# Nanobody substitutions against a Bacillales histidine kinase

A lone cysteine sits on a helix of this target, a histidine kinase from Bacillales, shown here as what may be a single domain. The binder is a nanobody, and both chains are numbered sequentially, without an antibody numbering scheme. All structures and binding outcomes here are computed, with no affinity measurements behind them.

Target: MMTVKPILMGAENPEGLKLEDVLDQLCNEVAHKINKIINDPSPQAKLVVRNNQAIIEHLGAAAVLQKSSYVVLDAMKANEGPTGQPRIGNTNS

Starting nanobody: EVQLVESGGGLVQAGGSLRLSCVASGIDLEESLVAWYRQPPGNERDWVATIYRRTPTYADSVKGRFTVSRDNAKNTLYLQMNSLEPEDTATYYCWDIGNNIWGQGTLVTVSS

This is the structural model for those sequences.
Amino acid sequence: MMTVKPILMGAENPEGLKLEDVLDQLCNEVAHKINKIINDPSPQAKLVVRNNQAIIEHLGAAAVLQKSSYVVLDAMKANEGPTGQPRIGNTNS
Amino acid sequence: EVQLVESGGGLVQAGGSLRLSCVASGIDLEESLVAWYRQPPGNERDWVATIYRRTPTYADSVKGRFTVSRDNAKNTLYLQMNSLEPEDTATYYCWDIGNNIWGQGTLVTVSS
């Protein structure tokens, strides 16, 4: 039986992909889709271009948030006491 | 206000090199997806290269000859063009894809 393996790097998948790298690749691939239709004057192509521009902006915003989260998680590891503290979103049991 | 300003264009002989600059204000290029496009005289705009963060991609026609890079301290994107061919003659633009901001362009002429 296949199980859904996590794509992203984390405690349960330390050899996974960094979210920043995935977002970067997705942005480049979406930009490539824009490049293929940039010169098509049809209203349909223009709408797809505008949607893909917005997708790139959202992916960029996600990347900024991931950087912010990583800084916080890094600080939590550096500030661990005798029992250790989990990453944000977890509690020390 | 977001602005992109290209510079560094000029006349160069075939086989030569040229470096273009795209200076940004109002945005952080490190966090933006900015592409280089070019428009040959009398033709449509063609994609040249894209960079997001540190991941560049290139059109097949320029791979191995052109290199995109960024100087975050100057908020400036560069296009290093080597082994230039007459077919590279065009007005070169940088484009902030997400914000839909184009620069004014800089003309590159490659003579045989």

In the starting model, the binder's Leu33 in CDR1 rests on that cysteine, Cys27, and on the target's Ala31 and Ile56. CDR2 lies over the target's Asp24 and Asn28, CDR3 runs along Gln53, Ile56 and Glu57, and the framework meets Asn35 and Asn39.

Each variant is compared with the template, the best design up to that point. Substituted residues always belong to the binder, and the partners they touch belong to the target.

## Arg54→Lys/Thr55→Lys

In CDR2, Arg54 only grazes Asp24, while Thr55 hydrogen-bonds to Asp24 and makes a backbone hydrogen bond with Asn28. Putting lysine at both is predicted to be harmless, with no real gain, so the template stays. Neither lysine holds a steady contact, and the binder's Glu31 loses its salt bridge to Lys67. These polar contacts seem dispensable here.

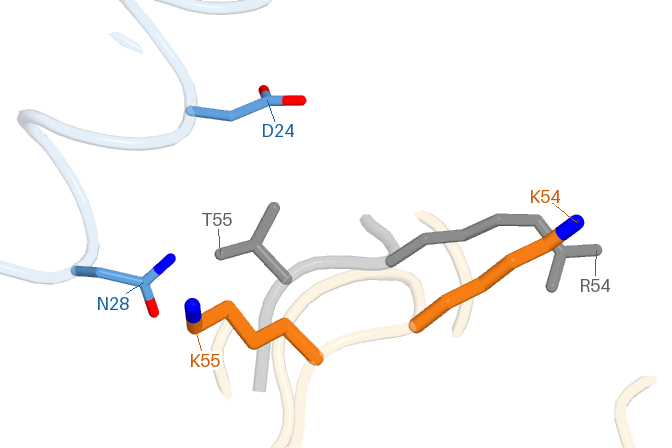
Arg54→Lys/Thr55→Lys near Asp24 and Asn28, with old side chains gray, new ones orange and target residues blue. Each close-up shows one of several predicted models, with close polar atoms joined by dashes; only those that persist from model to model count as bonds in the text.

## Thr50→Tyr/Trp95→Gln

Thr50 in CDR2 brushes Asn28 and Asn35, and Trp95 in CDR3 packs against Ile34 and Ile38. This variant comes out far behind in the prediction, with no reliable binding mode. Tyrosine may crowd the helix while glutamine gives up hydrophobic cover, but the two effects cannot be separated.

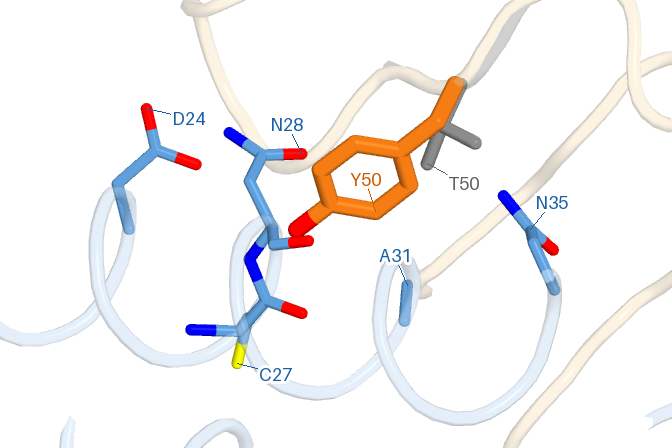
Thr50→Tyr, laid onto the template's pose, near Asn28, Ala31 and Asn35.

## Tyr52→Arg/Gly98→Phe

Tyr52 in CDR2 lies against Asp24 and Cys27, while Gly98 in CDR3 makes only glancing contact with Gln53, Ile56 and Glu57. The pair is predicted to be helpful and becomes the template.

Arg52 forms a salt bridge with Asp24, and Phe98 settles onto Cys27, Ile56 and Gly60. A glycine in a helix leaves room that a flat ring can plausibly fill. Either gain could be responsible, and together they apparently outweigh the lost contacts of the binder's Leu33 with Ala31 and Trp95 with Ile38.

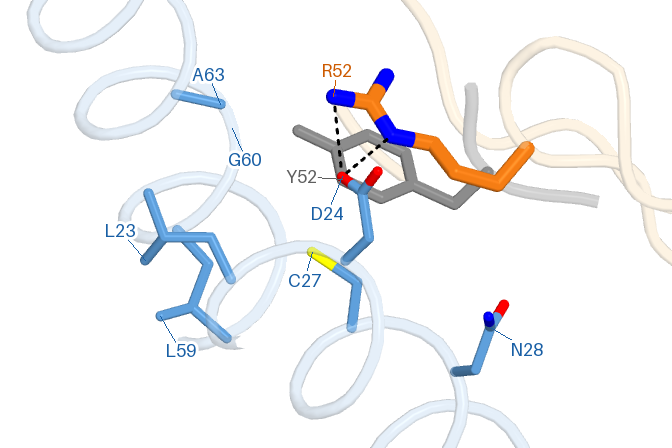
Tyr52→Arg among Asp24, Cys27, Gly60 and Ala63.

## Arg53→His/Asn100→Ser

Arg53 in CDR2 now also has a salt bridge to Asp24, and Asn100 in CDR3 rests on Gln53. These substitutions are predicted to be harmful. Ser100 still touches Gln53, but the largely neutral His53 offers Asp24 only a hydrogen bond, so the weaker charge pairing is a likely cost.

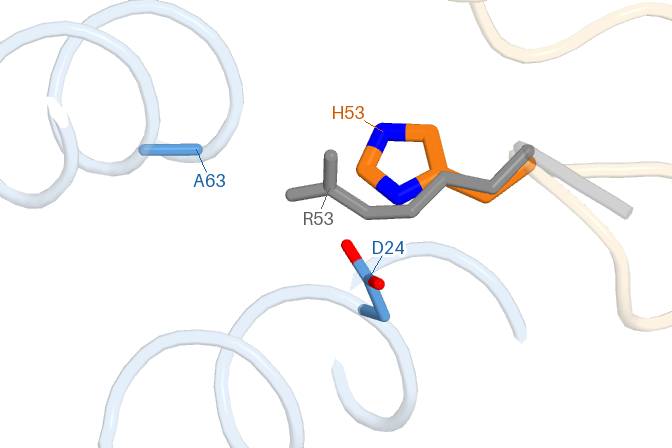
Arg53→His beside Asp24 and Ala63.

## Trp95→Gln

Trp95, which packs against Ile34 in this template, is changed alone. The variant comes out behind in the prediction. Gln95 hardly reaches Gln53, and the binder's Tyr37 and Trp102 both lose Ile38. Hydrophobic contact seems to be surrendered with nothing firm in return.

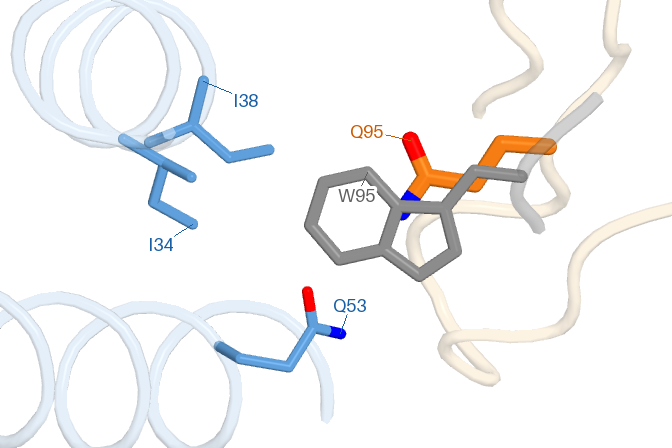
Trp95→Gln with Ile34, Ile38 and Gln53.

## Glu31→Val/Asn100→Asp

Glu31 in CDR1 makes a salt bridge with Lys67, and Asn100 contacts Gln53. Replacing both is predicted to be very harmful. Val31 merely leans on Lys67, Asp100 nearly leaves Gln53, and the pose shifts, breaking framework contacts with Asn39 and Ile38. The Glu31 bridge was lost earlier without penalty, which points some suspicion at the new negative charge near the target's Glu57.

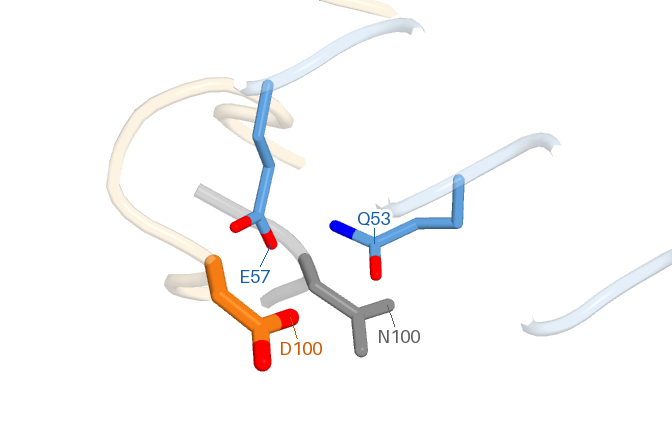
Asn100→Asp near Gln53 and Glu57.

## Leu33→Met/Ile97→Lys

Leu33 covers Cys27 and Ile56. Ile97 in CDR3 also touches Ile56 and has a backbone hydrogen bond to Gln53. This variant comes out ahead in the prediction, and both substitutions are carried forward.

Met33 lies along Cys27 and Asn28, while Lys97 keeps both isoleucine contacts and adds a second hydrogen bond to Gln53. Elsewhere, the binder's Arg53 gains a salt bridge to Asp21 and Asn100 a hydrogen bond to Glu57, although Trp95 leaves Ile34 and Trp102 leaves Ile38. Flexible, unbranched chains may let the loops seat better, though neither substitution can claim the gain alone.

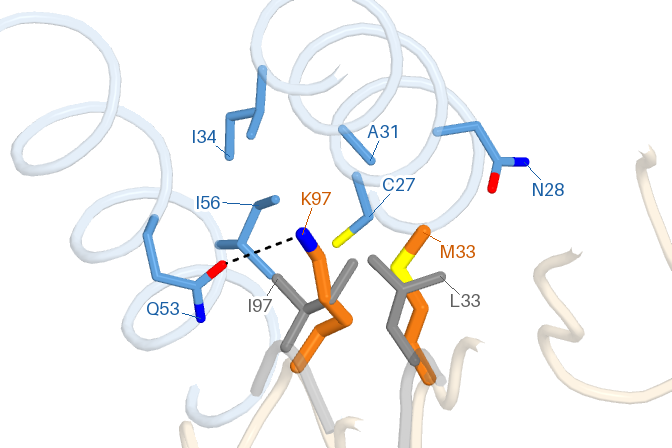
Leu33→Met/Ile97→Lys against Cys27, Asn28, Gln53 and Ile56.

## Met33→Arg/Lys97→Arg

Met33 sits on Cys27 and Asn28, and Lys97 engages Gln53 and Ile56. With arginine at both, the design falls far behind in the prediction and has no dependable pose. Two bulky, charged guanidinium groups may be hard to accommodate on this uncharged patch.

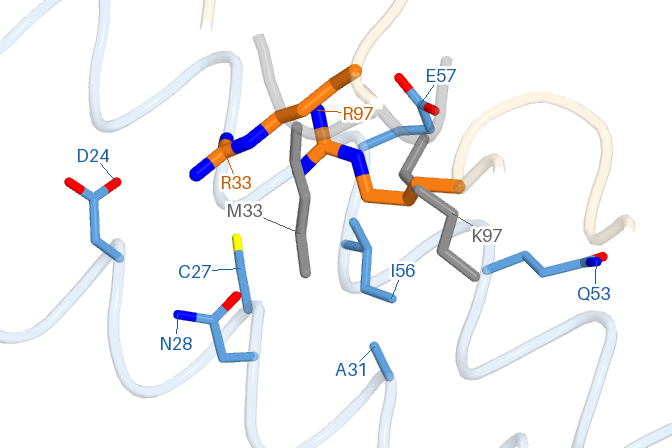
Met33→Arg/Lys97→Arg around Cys27, Asn28, Gln53 and Ile56.

## Lys97→Arg

Here only Lys97 changes, the residue that hydrogen-bonds to Gln53 and lies on Ile56. The substitution is predicted to be severely harmful, again leaving the complex poorly defined, and it could account for the preceding result by itself. Charge is conserved, so the shape or hydrogen-bonding geometry of arginine is the likelier problem.

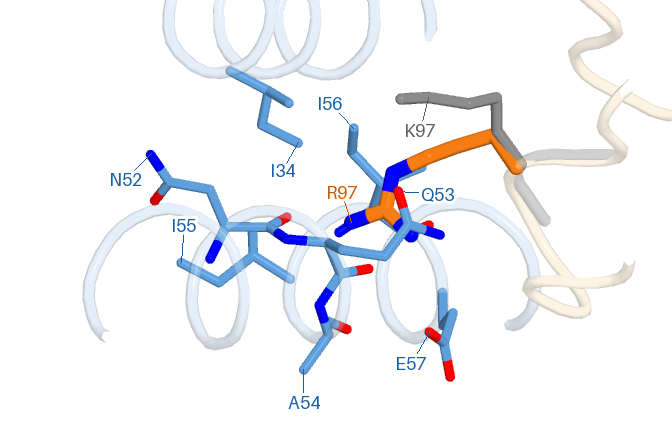
Lys97→Arg, laid onto the template's pose, near Ile34, Gln53 and Ile56.

## Arg53→Asn/Asn100→Glu

Arg53 forms salt bridges with Asp21 and Asp24, while Asn100 touches Gln53 and hydrogen-bonds to Glu57. The variant comes out far behind in the prediction, and no convincing pose emerges. Both substitutions make the binder more negative opposite acidic residues, so electrostatics is a reasonable explanation.

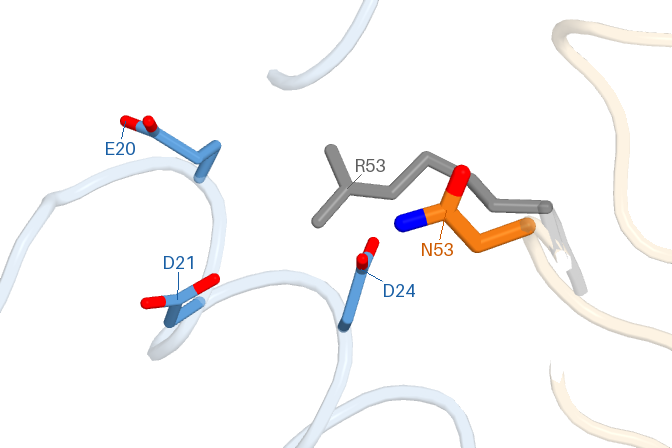
Arg53→Asn, laid onto the template's pose, near Glu20, Asp21 and Asp24.

## Met33→Ile

Met33, lying along Cys27 and Asn28, becomes isoleucine. This is predicted to be very harmful, and the nanobody can no longer be placed with confidence. Both residues are hydrophobic, so shape probably matters: isoleucine branches near the backbone and lacks methionine's reach.

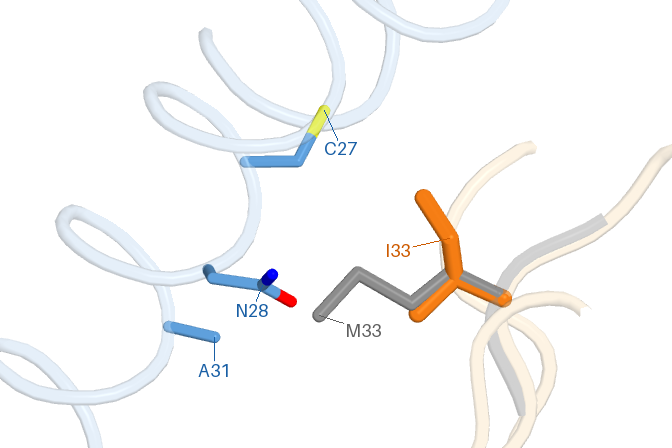
Met33→Ile, laid onto the template's pose, beside Cys27, Asn28 and Ala31.

## Met33→Ile/Arg52→Leu

Met33 contacts Cys27 and Asn28, and Arg52 pairs with Asp24. Changing the two puts the design far behind in the prediction, without a reliable pose. Leucine cannot make a salt bridge, but Ile33 alone does comparable damage, so this says little about position 52.

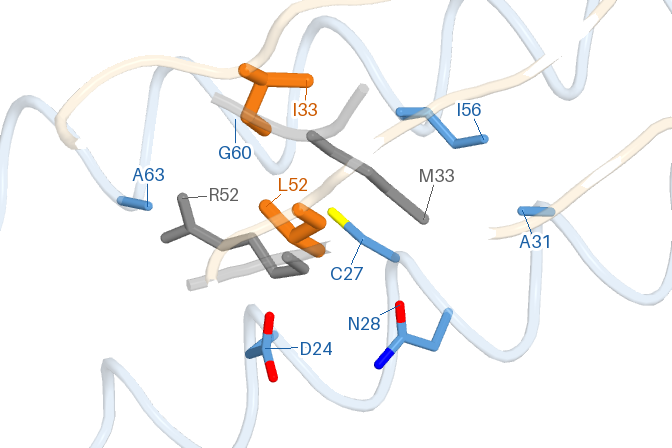
Met33→Ile/Arg52→Leu near Asp24, Cys27, Asn28 and Ala31.

## Arg52→His/Asn100→Leu

Arg52 holds Asp24 by a salt bridge, and Asn100 meets Gln53 and Glu57. These substitutions are predicted to be strongly harmful, with the binding mode left uncertain. Histidine is shorter and mostly uncharged, and a leucine side chain cannot hydrogen-bond, so either loop may have lost a polar anchor.

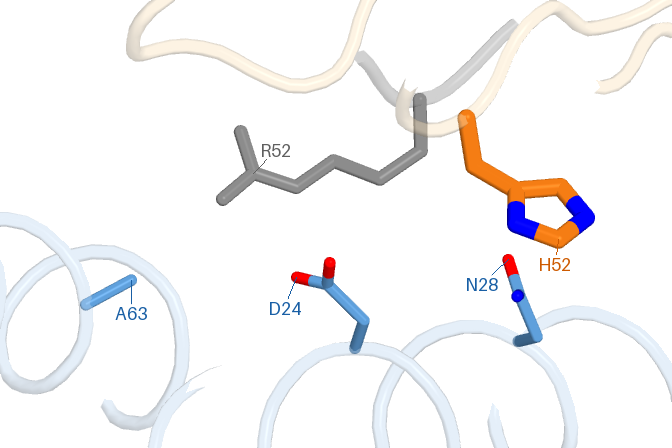
Arg52→His, laid onto the template's pose, near Asp24, Asn28 and Ala63.

## Arg52→Tyr/Phe98→Leu

Arg52, the partner of Asp24, reverts to tyrosine, and Phe98, which covers Cys27, Ile56 and Gly60, becomes leucine. The variant lands far behind in the prediction and finds no settled pose. It presumably suffers from the missing salt bridge, the missing ring, or both.

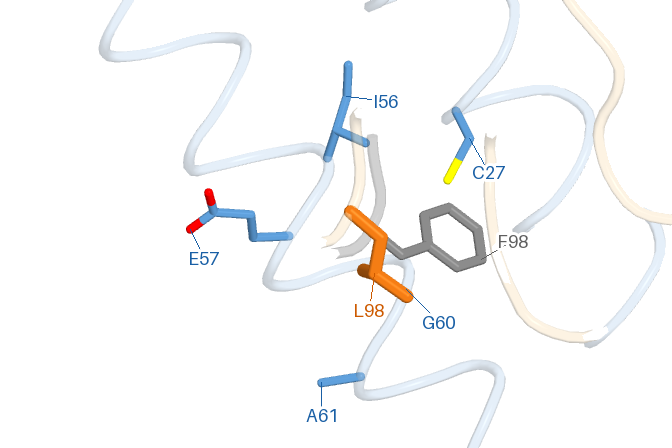
Phe98→Leu near Cys27, Ile56 and Gly60.

## Phe98→Leu

Phe98 alone is replaced at its seat on Cys27, Ile56 and Gly60. This is predicted to be very harmful, and no trustworthy pose remains even with Arg52 present. Hydrophobicity seems insufficient here, and the patch probably needs the broad, flat face of the ring.

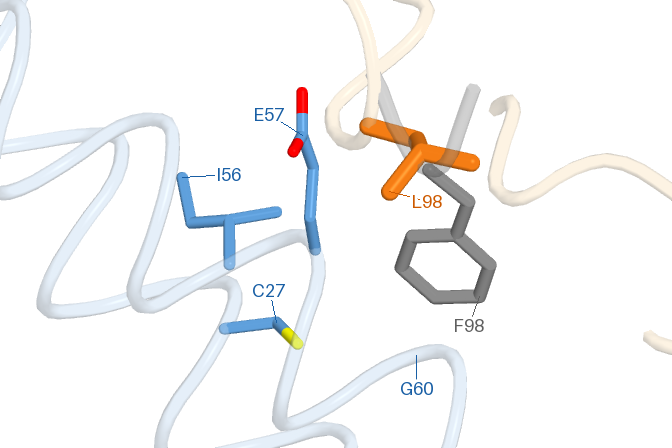
Phe98→Leu with Cys27, Ile56, Glu57 and Gly60.

## Met33→Val/Lys97→Tyr

Met33 rests on Cys27 and Asn28, and Lys97 on Gln53 and Ile56. This pair comes out far behind in the prediction.

The new contacts look generous. Val33 touches Cys27 and Ile56, while Tyr97 packs against Ala31, Ile34 and Ile56, hydrogen-bonds to Asn35 and keeps the backbone bond to Gln53. The binder's Trp95 also regains Ile34 and Ile38. However, Phe98 loses Cys27 and Asn100 loses Glu57, suggesting that the new packing displaces more valuable contacts.

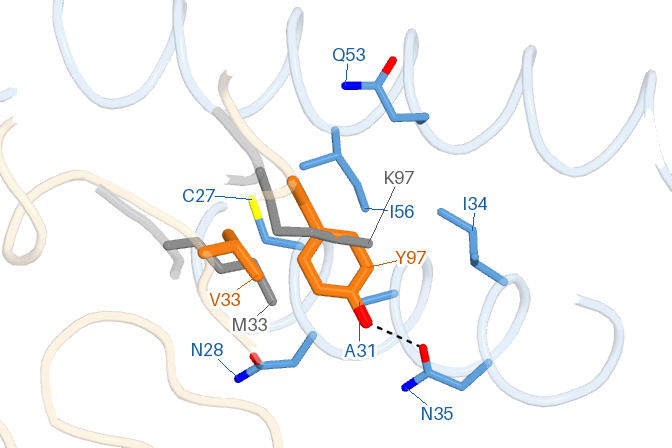
Met33→Val/Lys97→Tyr among Cys27, Ala31, Ile34, Asn35 and Ile56.

## Trp95→Gln

In the present template, Trp95 lies against Gln53. Glutamine here is predicted to be helpful, and this variant becomes the template.

Gln95 hydrogen-bonds to Gln53, while Lys97 keeps only its backbone bond to that residue. The binder's Met33 gains Ala31, and its framework Glu44 gains Pro41 and a salt bridge to Lys46, although Arg53 loses Asp21. The same substitution was unfavorable before Met33 and Lys97 arrived. The likely difference is that tryptophan has since left Ile34 and faces a polar partner better suited to an amide.

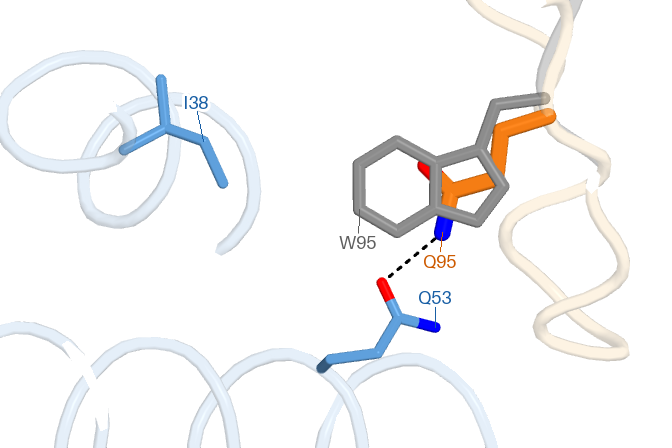
Trp95→Gln with Ile38 and Gln53.

## Thr50→Asp/Lys97→Pro

Thr50 just grazes Asn35, while Lys97 touches Ile56 and bonds to Gln53 through its backbone. The substitutions are predicted to be severely harmful, leaving no credible pose. Proline restricts the loop and has no backbone NH to donate, and Asp50 may bury an unpaired charge. Either could be the cause.

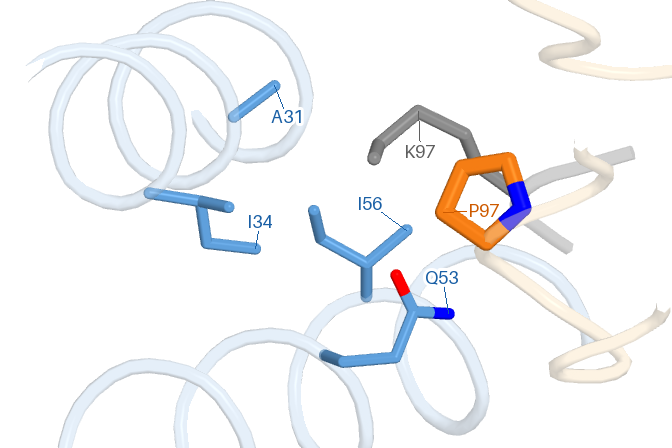
Lys97→Pro, laid onto the template's pose, near Ile34, Gln53 and Ile56.

## Lys97→Tyr/Asn100→Asp

Lys97 contacts Gln53 and Ile56, and Asn100 touches Gln53 and hydrogen-bonds to Glu57. The variant comes out far behind in the prediction. Tyr97 retains Ile56 but not the backbone bond, and Asp100 sits close to the like-charged Glu57. The binder's Met33 also loses Asn28 and Ala31, and Glu44 loses Pro41. Repulsion and a disturbed loop probably both contribute.

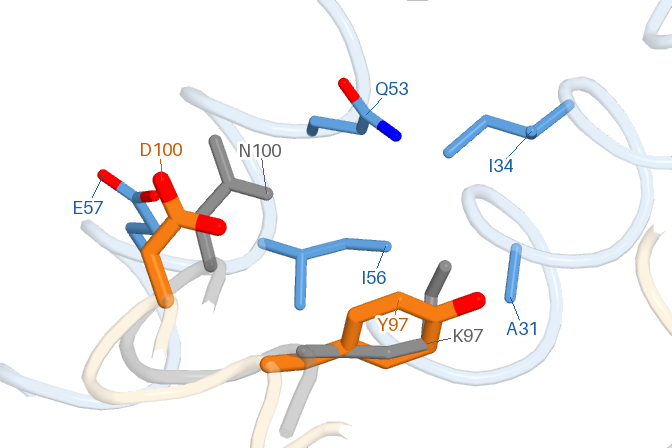
Lys97→Tyr/Asn100→Asp near Gln53, Ile56 and Glu57.

## The final design and what the target wants

The best design carries Leu33→Met/Tyr52→Arg/Trp95→Gln/Ile97→Lys/Gly98→Phe. It comes out far ahead of the starting nanobody in the prediction, with a confidently modelled interface.

Final nanobody: EVQLVESGGGLVQAGGSLRLSCVASGIDLEESMVAWYRQPPGNERDWVATIRRRTPTYADSVKGRFTVSRDNAKNTLYLQMNSLEPEDTATYYCQDKFNNIWGQGTLVTVSS

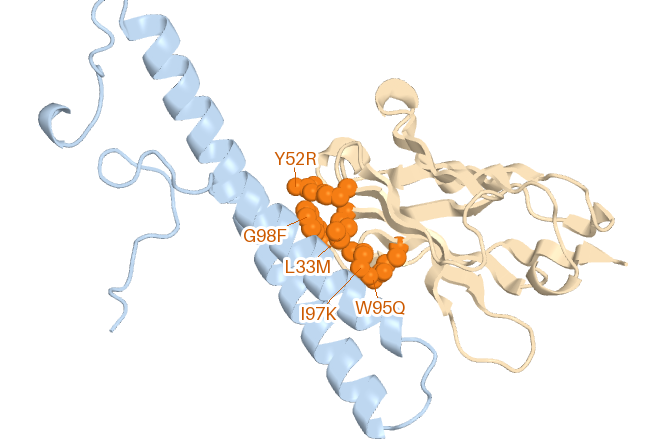
The final complex, with the target pale blue, the binder pale orange and side chains that differ from the start as orange spheres.

At the center, the predictions favor closely fitted side chains: an aromatic ring at binder position 98 over the target's Cys27, Ile56 and Gly60, methionine at 33 along Cys27, Asn28 and Ala31, and lysine at 97 on Ile56, with a backbone bond to Gln53. Even the conservative Phe98→Leu, Met33→Ile and Lys97→Arg each carry a large predicted cost.

Around that center, they favor arginines at binder positions 52 and 53 facing Asp24, and asparagine at 100 beside Gln53 and Glu57, although these preferences rest only on paired substitutions. Glutamine at 95 is favored once Met33 and Lys97 are present. The binder's framework residues Tyr37, Glu44, Asp46 and Trp47 complete the modelled interface along the target's Asn35, Ile38, Asn39, Pro41 and Lys46, while positions 54 and 55 appear tolerant.

The predictions argue against acidic residues near Glu57, removing positive charge opposite Asp24, and adding bulk that draws the binder's Phe98 away from Cys27.